# Minibinder mutations at the surface of a serine/threonine phosphatase

The surface covered by this binder combined a hydrophobic patch near the target's N-terminus, a polar stretch around a lysine and a serine, and loops mixing nonpolar side chains with glutamates. It belonged to a protein-serine/threonine phosphatase from Lophotrochozoa, and the sequence used may represent a single domain.

Target sequence: MDLNMFSQIAHITEHLFLSSAGAVKSDRIRNLGITNVINCTLEIPNLQLSGVECIQIHVEDAPHARLGIYFDRCADKIHQVSQKGGRTLVHCMAGVSRSASLCIAYMMKYQRLTLKQAYEHVKKRRPVIRPNTGFWRQLIEFERRLFGRTTVKMISSSIGPIPDVYKEETRNMEPPMKSHVCMQEACIIS

The 63-residue minibinder met this surface mainly through its second and third helices.

Starting binder: EPIKMLTPEQVDEFFRLADEDDKKMARYVLRKAAEADPNDPAAMKTAREGMRFLHRLLESLRR

All structures and outcomes here came from a prediction model, so real binding may differ. Each candidate was made from, and compared with, the current lead, meaning the best design up to that point.

## Candidate 1: Asp19Glu + Leu57Tyr

Binder Asp19, in a loop, formed a salt bridge with target Lys25, while Leu57 on helix 3 rested against target Phe6. With both mutated, the design was far less likely to bind, by the model. No reliable binding arrangement emerged. The longer acid may have misaligned the bridge, or tyrosine may have crowded the hydrophobic patch.

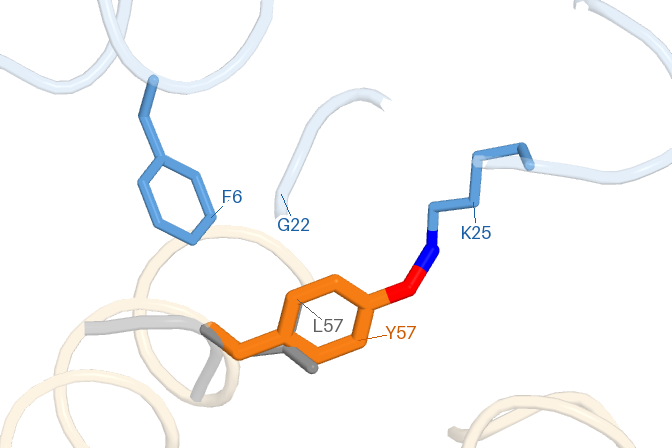
Leu57Tyr near target Phe6, Gly22 and Lys25, with the old side chain gray, the new one orange and target residues blue. Here and below, any dashes link polar atoms that lie close in one sampled model; the discussion ignores those that don't recur across predictions.

## Candidate 2: Val29Lys + Thr46Leu

On helix 2, binder Val29 only grazed target Glu43 and Ile44, whereas Thr46 on helix 3 sat against target Leu42 and Glu43. This pair came out far behind in the prediction, and the binder could not be placed with confidence. Both replacements were longer and might have lacked room beside that loop.

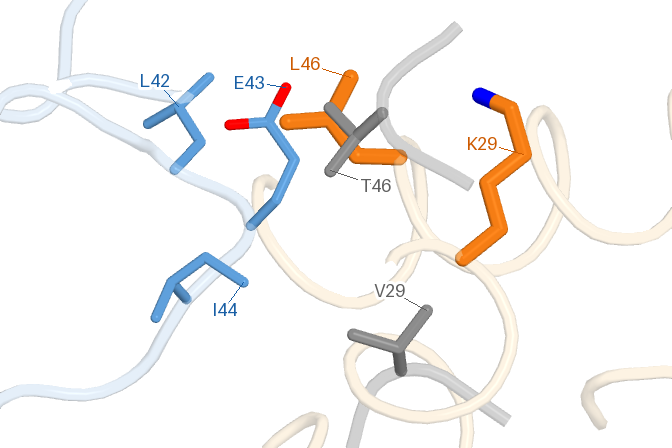
Thr46Leu and Val29Lys beside target Leu42, Glu43 and Ile44.

## Candidate 3: Asp21Pro

Binder Asp21, on helix 2, hydrogen-bonded to the backbone and side chain of target Ser26. Proline there gave a poorer predicted binder with an uncertain placement. Its ring cannot reproduce the carboxylate's hydrogen bonds and also constrains the backbone, either of which could explain the loss.

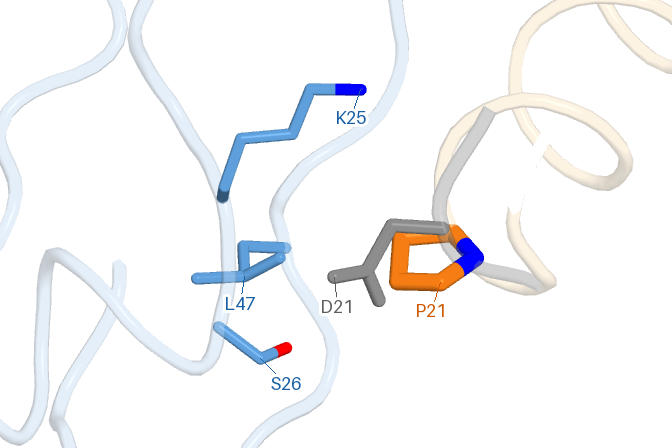
Asp21Pro, overlaid on the earlier design's pose, near target Lys25, Ser26 and Leu47.

## Candidate 4: Lys45His + Phe53Leu

On binder helix 3, Lys45 paired with target Glu60, and Phe53 nestled among target Phe6, Ala21, Gly22 and Met93. The model rated the double mutant less likely to bind and offered no dependable complex. Mostly neutral histidine probably made a poor salt-bridge partner, and leucine may have underfilled the ring's space, but the effects were not separated.

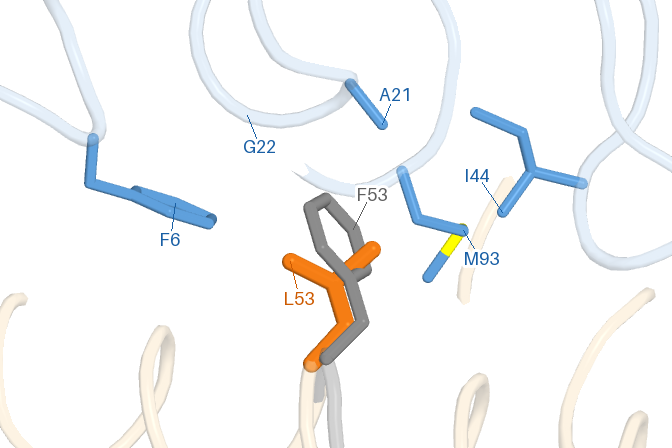
Phe53Leu among target Phe6, Ala21, Gly22, Ile44 and Met93.

## Candidate 5: Tyr28Leu + Lys45Arg

Binder Tyr28, on helix 2, lay against target Ile44 and Pro45, and binder Lys45 bridged to target Glu60. This candidate fell behind in the prediction, with its docking unresolved. Because arginine preserved the positive charge, losing the broad aromatic surface seemed the likelier cause.

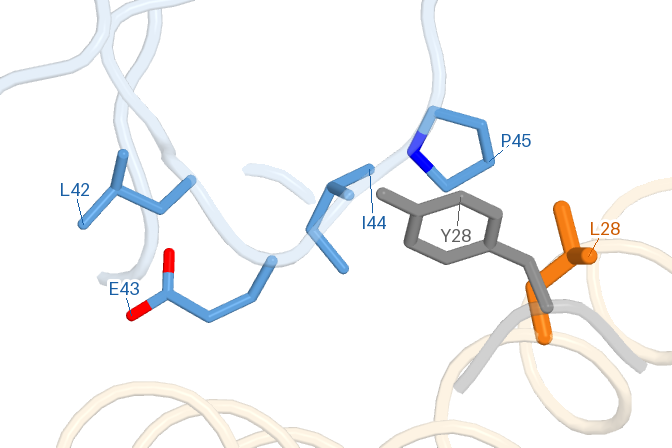
Tyr28Leu next to target Leu42, Glu43, Ile44 and Pro45.

## Candidate 6: Met25Lys

Binder Met25, on helix 2, made nonpolar contact with target Ile44 and Pro45. Lysine in its place produced a far better predicted binder, which replaced the start as the current lead.

The lysine still touched target Ile44 and also hydrogen-bonded to the backbone of target Ala21 and Val24. Elsewhere, binder Asp21 gained contact with the target's own Lys25, and binder Arg63 hydrogen-bonded to target Asn4. The new ammonium group probably satisfied exposed backbone carbonyls, which methionine could not do.

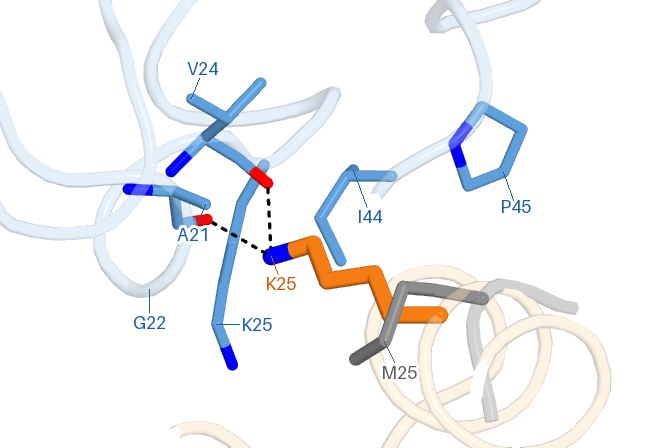
Binder Met25Lys with target Ala21, Val24, Ile44 and Pro45.

## Candidate 7: Arg56Tyr

Binder Arg56, on helix 3, touched target Met1 and Phe6 and hydrogen-bonded to the Met1 backbone. Tyrosine left the prediction about level and was not kept. It preserved those interactions and added packing and a backbone hydrogen bond with target Leu3. Binder Arg52 also reached target Ile189, while binder Ser60 lost target Phe6. The added contacts brought no evident advantage.

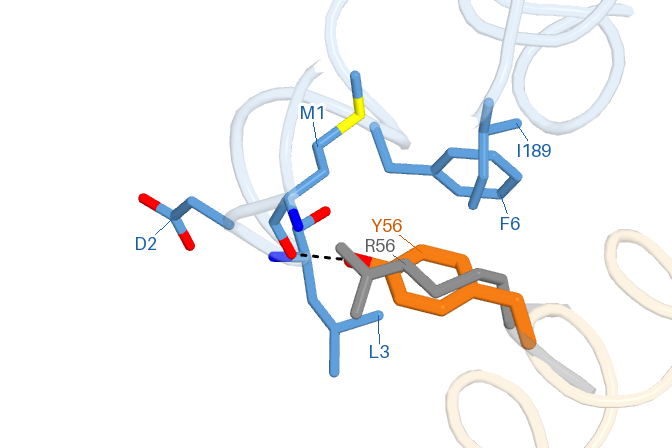
Arg56Tyr near target Met1, Leu3, Phe6 and Ile189.

## Candidate 8: Gly50Ala

Binder Gly50, on helix 3, scarcely reached target Glu43 and Met93. By the model, the alanine variant was about as likely to bind, so the current lead stayed. Alanine settled against target Glu43 as binder Glu49 lost that contact, perhaps an even trade.

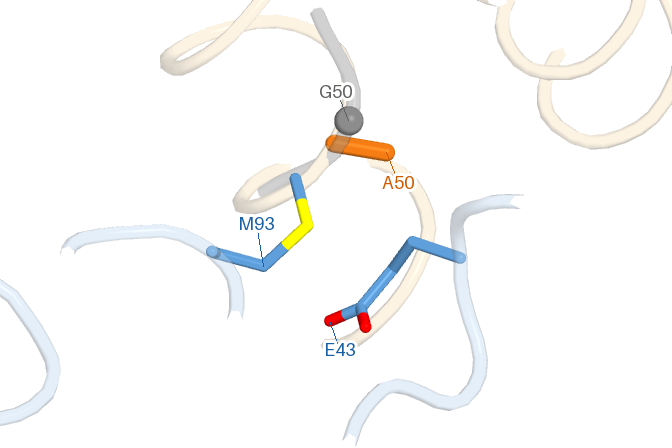
Gly50Ala beside target Glu43 and Met93.

## Candidate 9: Glu59Val + Arg63Glu

Binder Glu59, late in helix 3, and the terminal Arg63 both leaned on target Leu3, with the arginine also hydrogen-bonding to target Asn4. The prediction hardly moved, and neither mutation was retained. Val59 made no consistent contact, while Glu63 kept only the packing on Leu3, suggesting a tolerant edge of the interface.

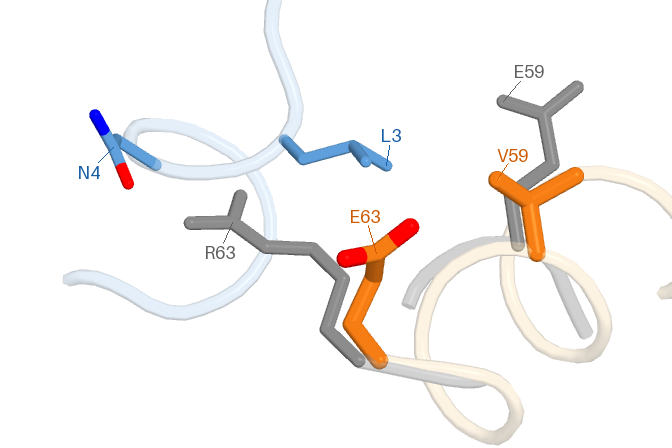
Arg63Glu and Glu59Val near target Leu3 and Asn4.

## Candidate 10: Glu49Lys + Ser60Leu

Along binder helix 3, Glu49 contacted target Glu43 and Ser60 contacted target Phe6. The result was a comparable predicted binder, leaving the current lead in place. Both new side chains kept the same partners, and binder Arg63 lost its hydrogen bond to target Asn4. Lys49 formed no salt bridge with Glu43, so the charge reversal apparently offered little.

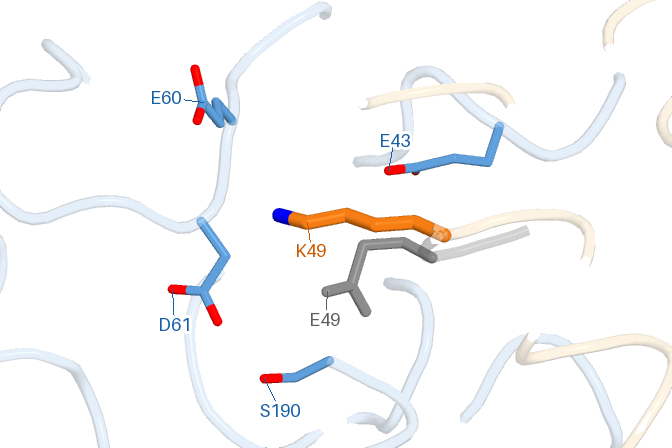
Glu49Lys with target Glu43, Glu60, Asp61 and Ser190.

## Candidate 11: Arg63Asn

This mutation shortened binder Arg63, which touched target Leu3 and hydrogen-bonded to target Asn4. It came out roughly even in the prediction and was not adopted. Asparagine merely brushed Leu3 and lacked the hydrogen bond, implying that these terminal contacts were dispensable.

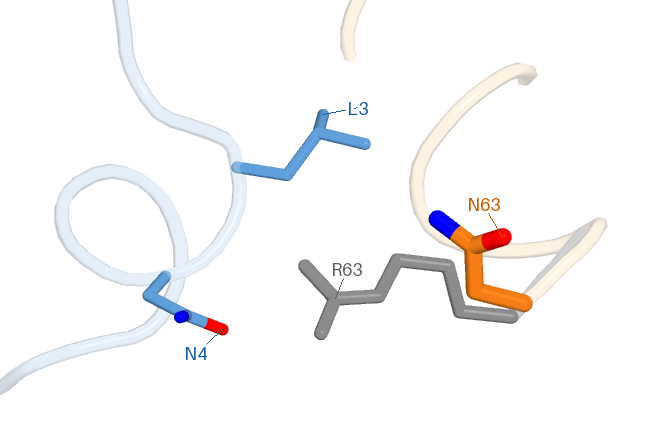
Arg63Asn beside target Leu3 and Asn4.

## Candidate 12: Lys45Arg + Arg63Gln

Binder Lys45 held the salt bridge to target Glu60, and binder Arg63 engaged target Leu3 and Asn4. Together the mutations came out ahead in the prediction, and both entered the current lead.

Arg45 maintained the bridge, while Gln63 kept Leu3 but lost the hydrogen bond to Asn4. Arginine's guanidinium may have met the carboxylate more favorably, although the contacts did not explain the gain and neither mutation was tested alone.

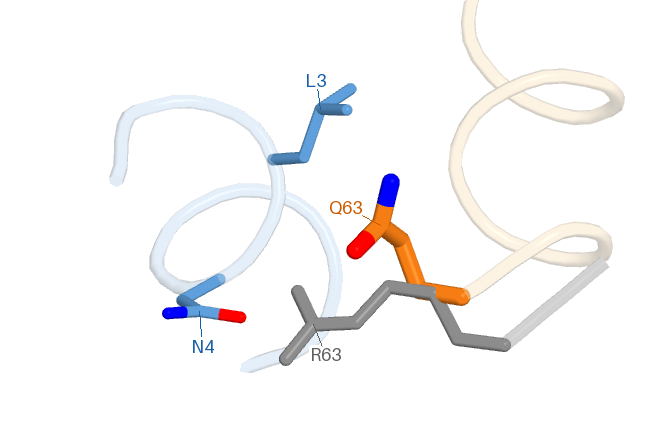
Arg63Gln beside target Leu3 and Asn4.

## Candidate 13: Asp22Tyr + Gly50Tyr

Binder Asp22, on helix 2, formed a salt bridge with target Lys25, and binder Gly50 lay just within reach of target Glu43. Tyrosines at both sites made a far poorer predicted binder with no trustworthy placement. Removing the acid or forcing a ring into glycine's small space could each have been responsible.

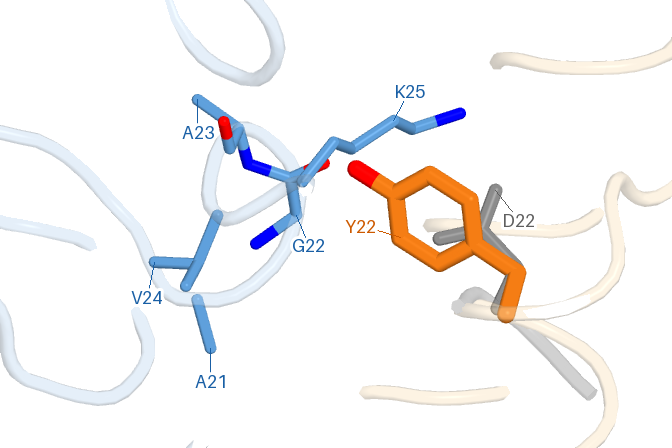
Asp22Tyr, overlaid on the earlier design's pose, along target Ala21 through Lys25.

## Candidate 14: Asp19Trp + Glu59Phe

Binder Asp19 lay against target Lys25 and paired with its charge, while binder Glu59 touched target Leu3. The model judged this candidate much less likely to bind and could not position it reliably. Since position 59 had tolerated valine, the lost salt bridge was the stronger suspect, though phenylalanine's bulk may also have mattered.

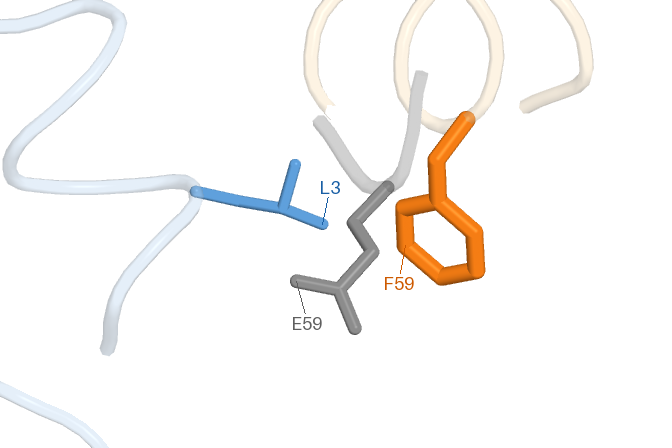
Glu59Phe next to target Leu3.

## Candidate 15: Lys25Arg

Binder Lys25 hydrogen-bonded to the backbone of target Ala21 and Val24 and touched target Ile44. Arginine came out behind in the prediction, so lysine stayed. The backbone bonds survived, but the Ile44 contact did not. Binder Asp19 also lost its packing against target Lys25, as did binder Asp21 against target Lys25 and Ser26. The larger head group may have nudged these neighboring acids away.

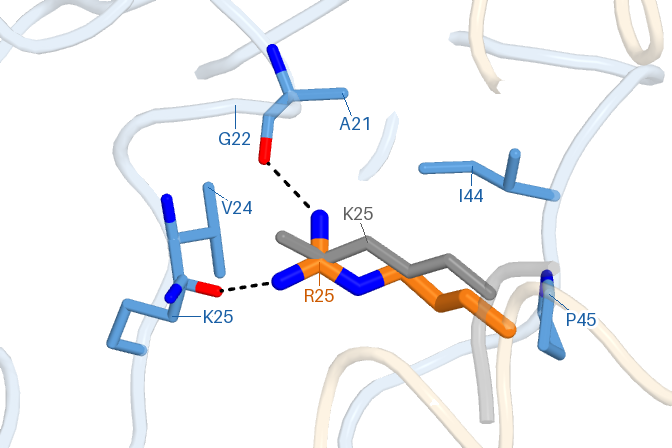
Binder Lys25Arg with target Ala21, Val24, Lys25 and Ile44.

## Candidate 16: Asp22Ser + Thr46Tyr

Binder Asp22 paired with target Lys25, and binder Thr46 fitted against target Leu42 and Glu43. Replacing both put the design far behind in the prediction, without a credible bound arrangement. Serine could not supply the charge, and tyrosine may have been too large for the site, but their shares of the loss remained unknown.

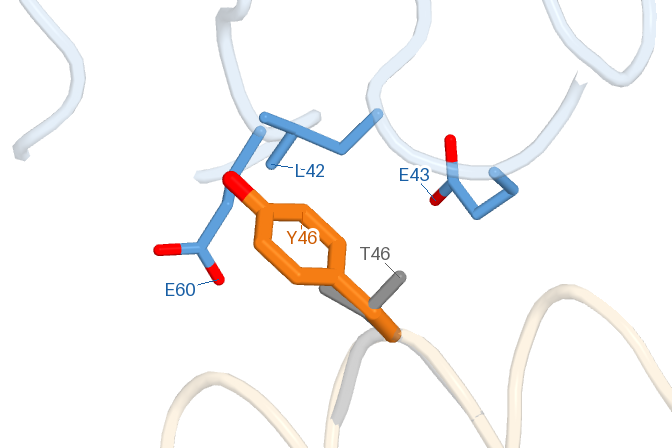
Thr46Tyr, overlaid on the earlier design's pose, near target Leu42, Glu43 and Glu60.

## Candidate 17: Glu49Ser + Arg56Ile

In the current lead, binder Glu49 rested on target Glu43 and binder Arg56 on target Phe6. The double mutant was more likely to bind, by the model, and both mutations were carried forward.

Ser49 stayed against Glu43 and added a hydrogen bond to it, while Ile56 covered target Met1 and Phe6. Binder Lys25 and Phe53 both lost contact with target Ile44. A hydroxyl beside an acid and a hydrocarbon on a nonpolar patch were each plausible benefits, but neither was isolated.

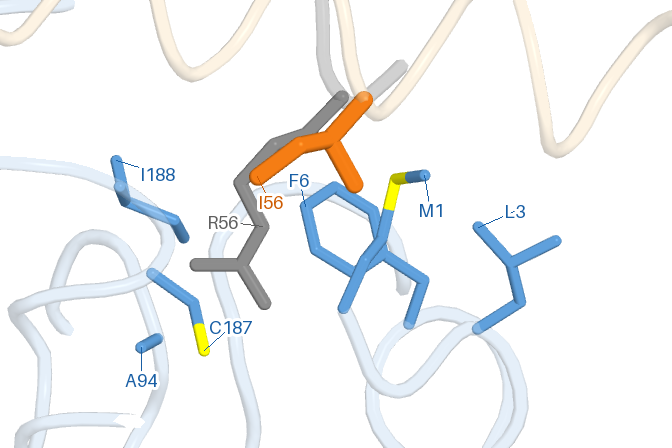
Arg56Ile with nearby target residues, including Met1, Leu3 and Phe6.

## Candidate 18: Gly50Ala + Ser60Phe

Binder Gly50 made only glancing contact with target Glu43, as did binder Ser60 with target Leu3 and Phe6. The prediction was essentially unchanged, and the current lead stood. Ala50 met Glu43 and Phe60 lay against target Phe6 and Ser7, so extra packing at these positions again seemed to add little.

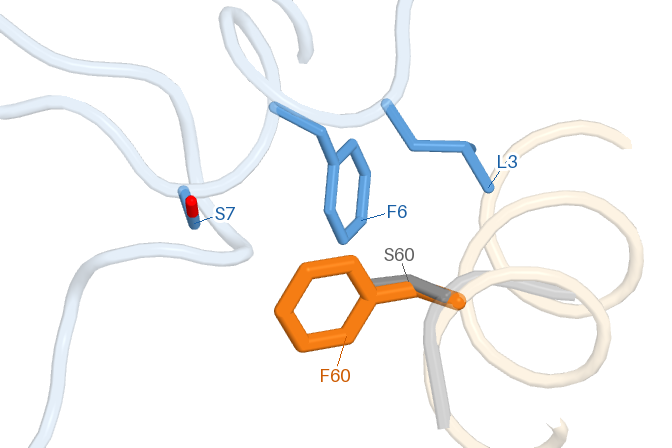
Ser60Phe near target Leu3, Phe6 and Ser7.

## The final design and what this target wants

Candidate 17 was the best overall and a far better predicted binder than the start, with a confidently modelled interface. It carried Met25Lys + Lys45Arg + Glu49Ser + Arg56Ile + Arg63Gln.

Final binder: EPIKMLTPEQVDEFFRLADEDDKKKARYVLRKAAEADPNDPAAMRTARSGMRFLHILLESLRQ

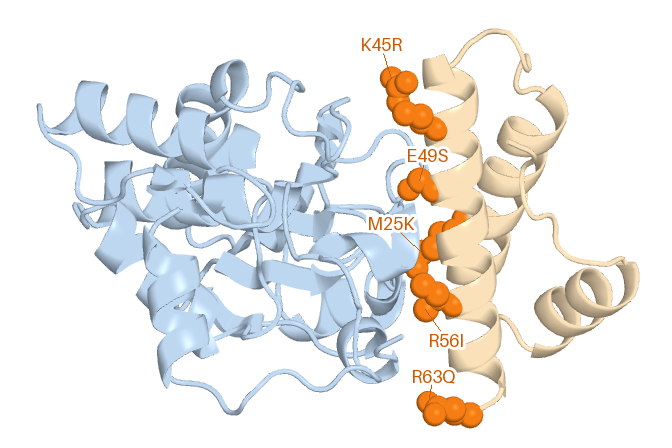
The whole final complex, with the target pale blue, the binder pale orange and side chains differing from the start as orange spheres.

The clearest preference in the predictions was lysine at binder position 25, donating hydrogen bonds to the backbone of target Ala21 and Val24. It ranked above both methionine and arginine. Around it, the model favored keeping binder Asp19 and Asp22 paired with target Lys25, and binder Asp21 bonded to target Ser26. Of those acids, only Asp21 was mutated alone.

For nonpolar contact, the favored designs kept aromatic rings at binder position 28, over target Ile44 and Pro45, and at position 53, among target Phe6, Ala21, Gly22 and Met93. The best also covered Phe6 with binder Ile56 and Leu57, and met target Glu60 and Glu43 with binder Arg45 and Ser49, respectively. These preferences were inferred from paired mutations.

The predictions favored compact residues facing target Leu42 and Glu43: threonine at binder position 46, and glycine or alanine at 50. They argued against adding bulk there, replacing the aspartates or shrinking the aromatic rings. Binder positions 60 and 63 accepted varied side chains, and enlarging position 60 brought no clear predicted benefit.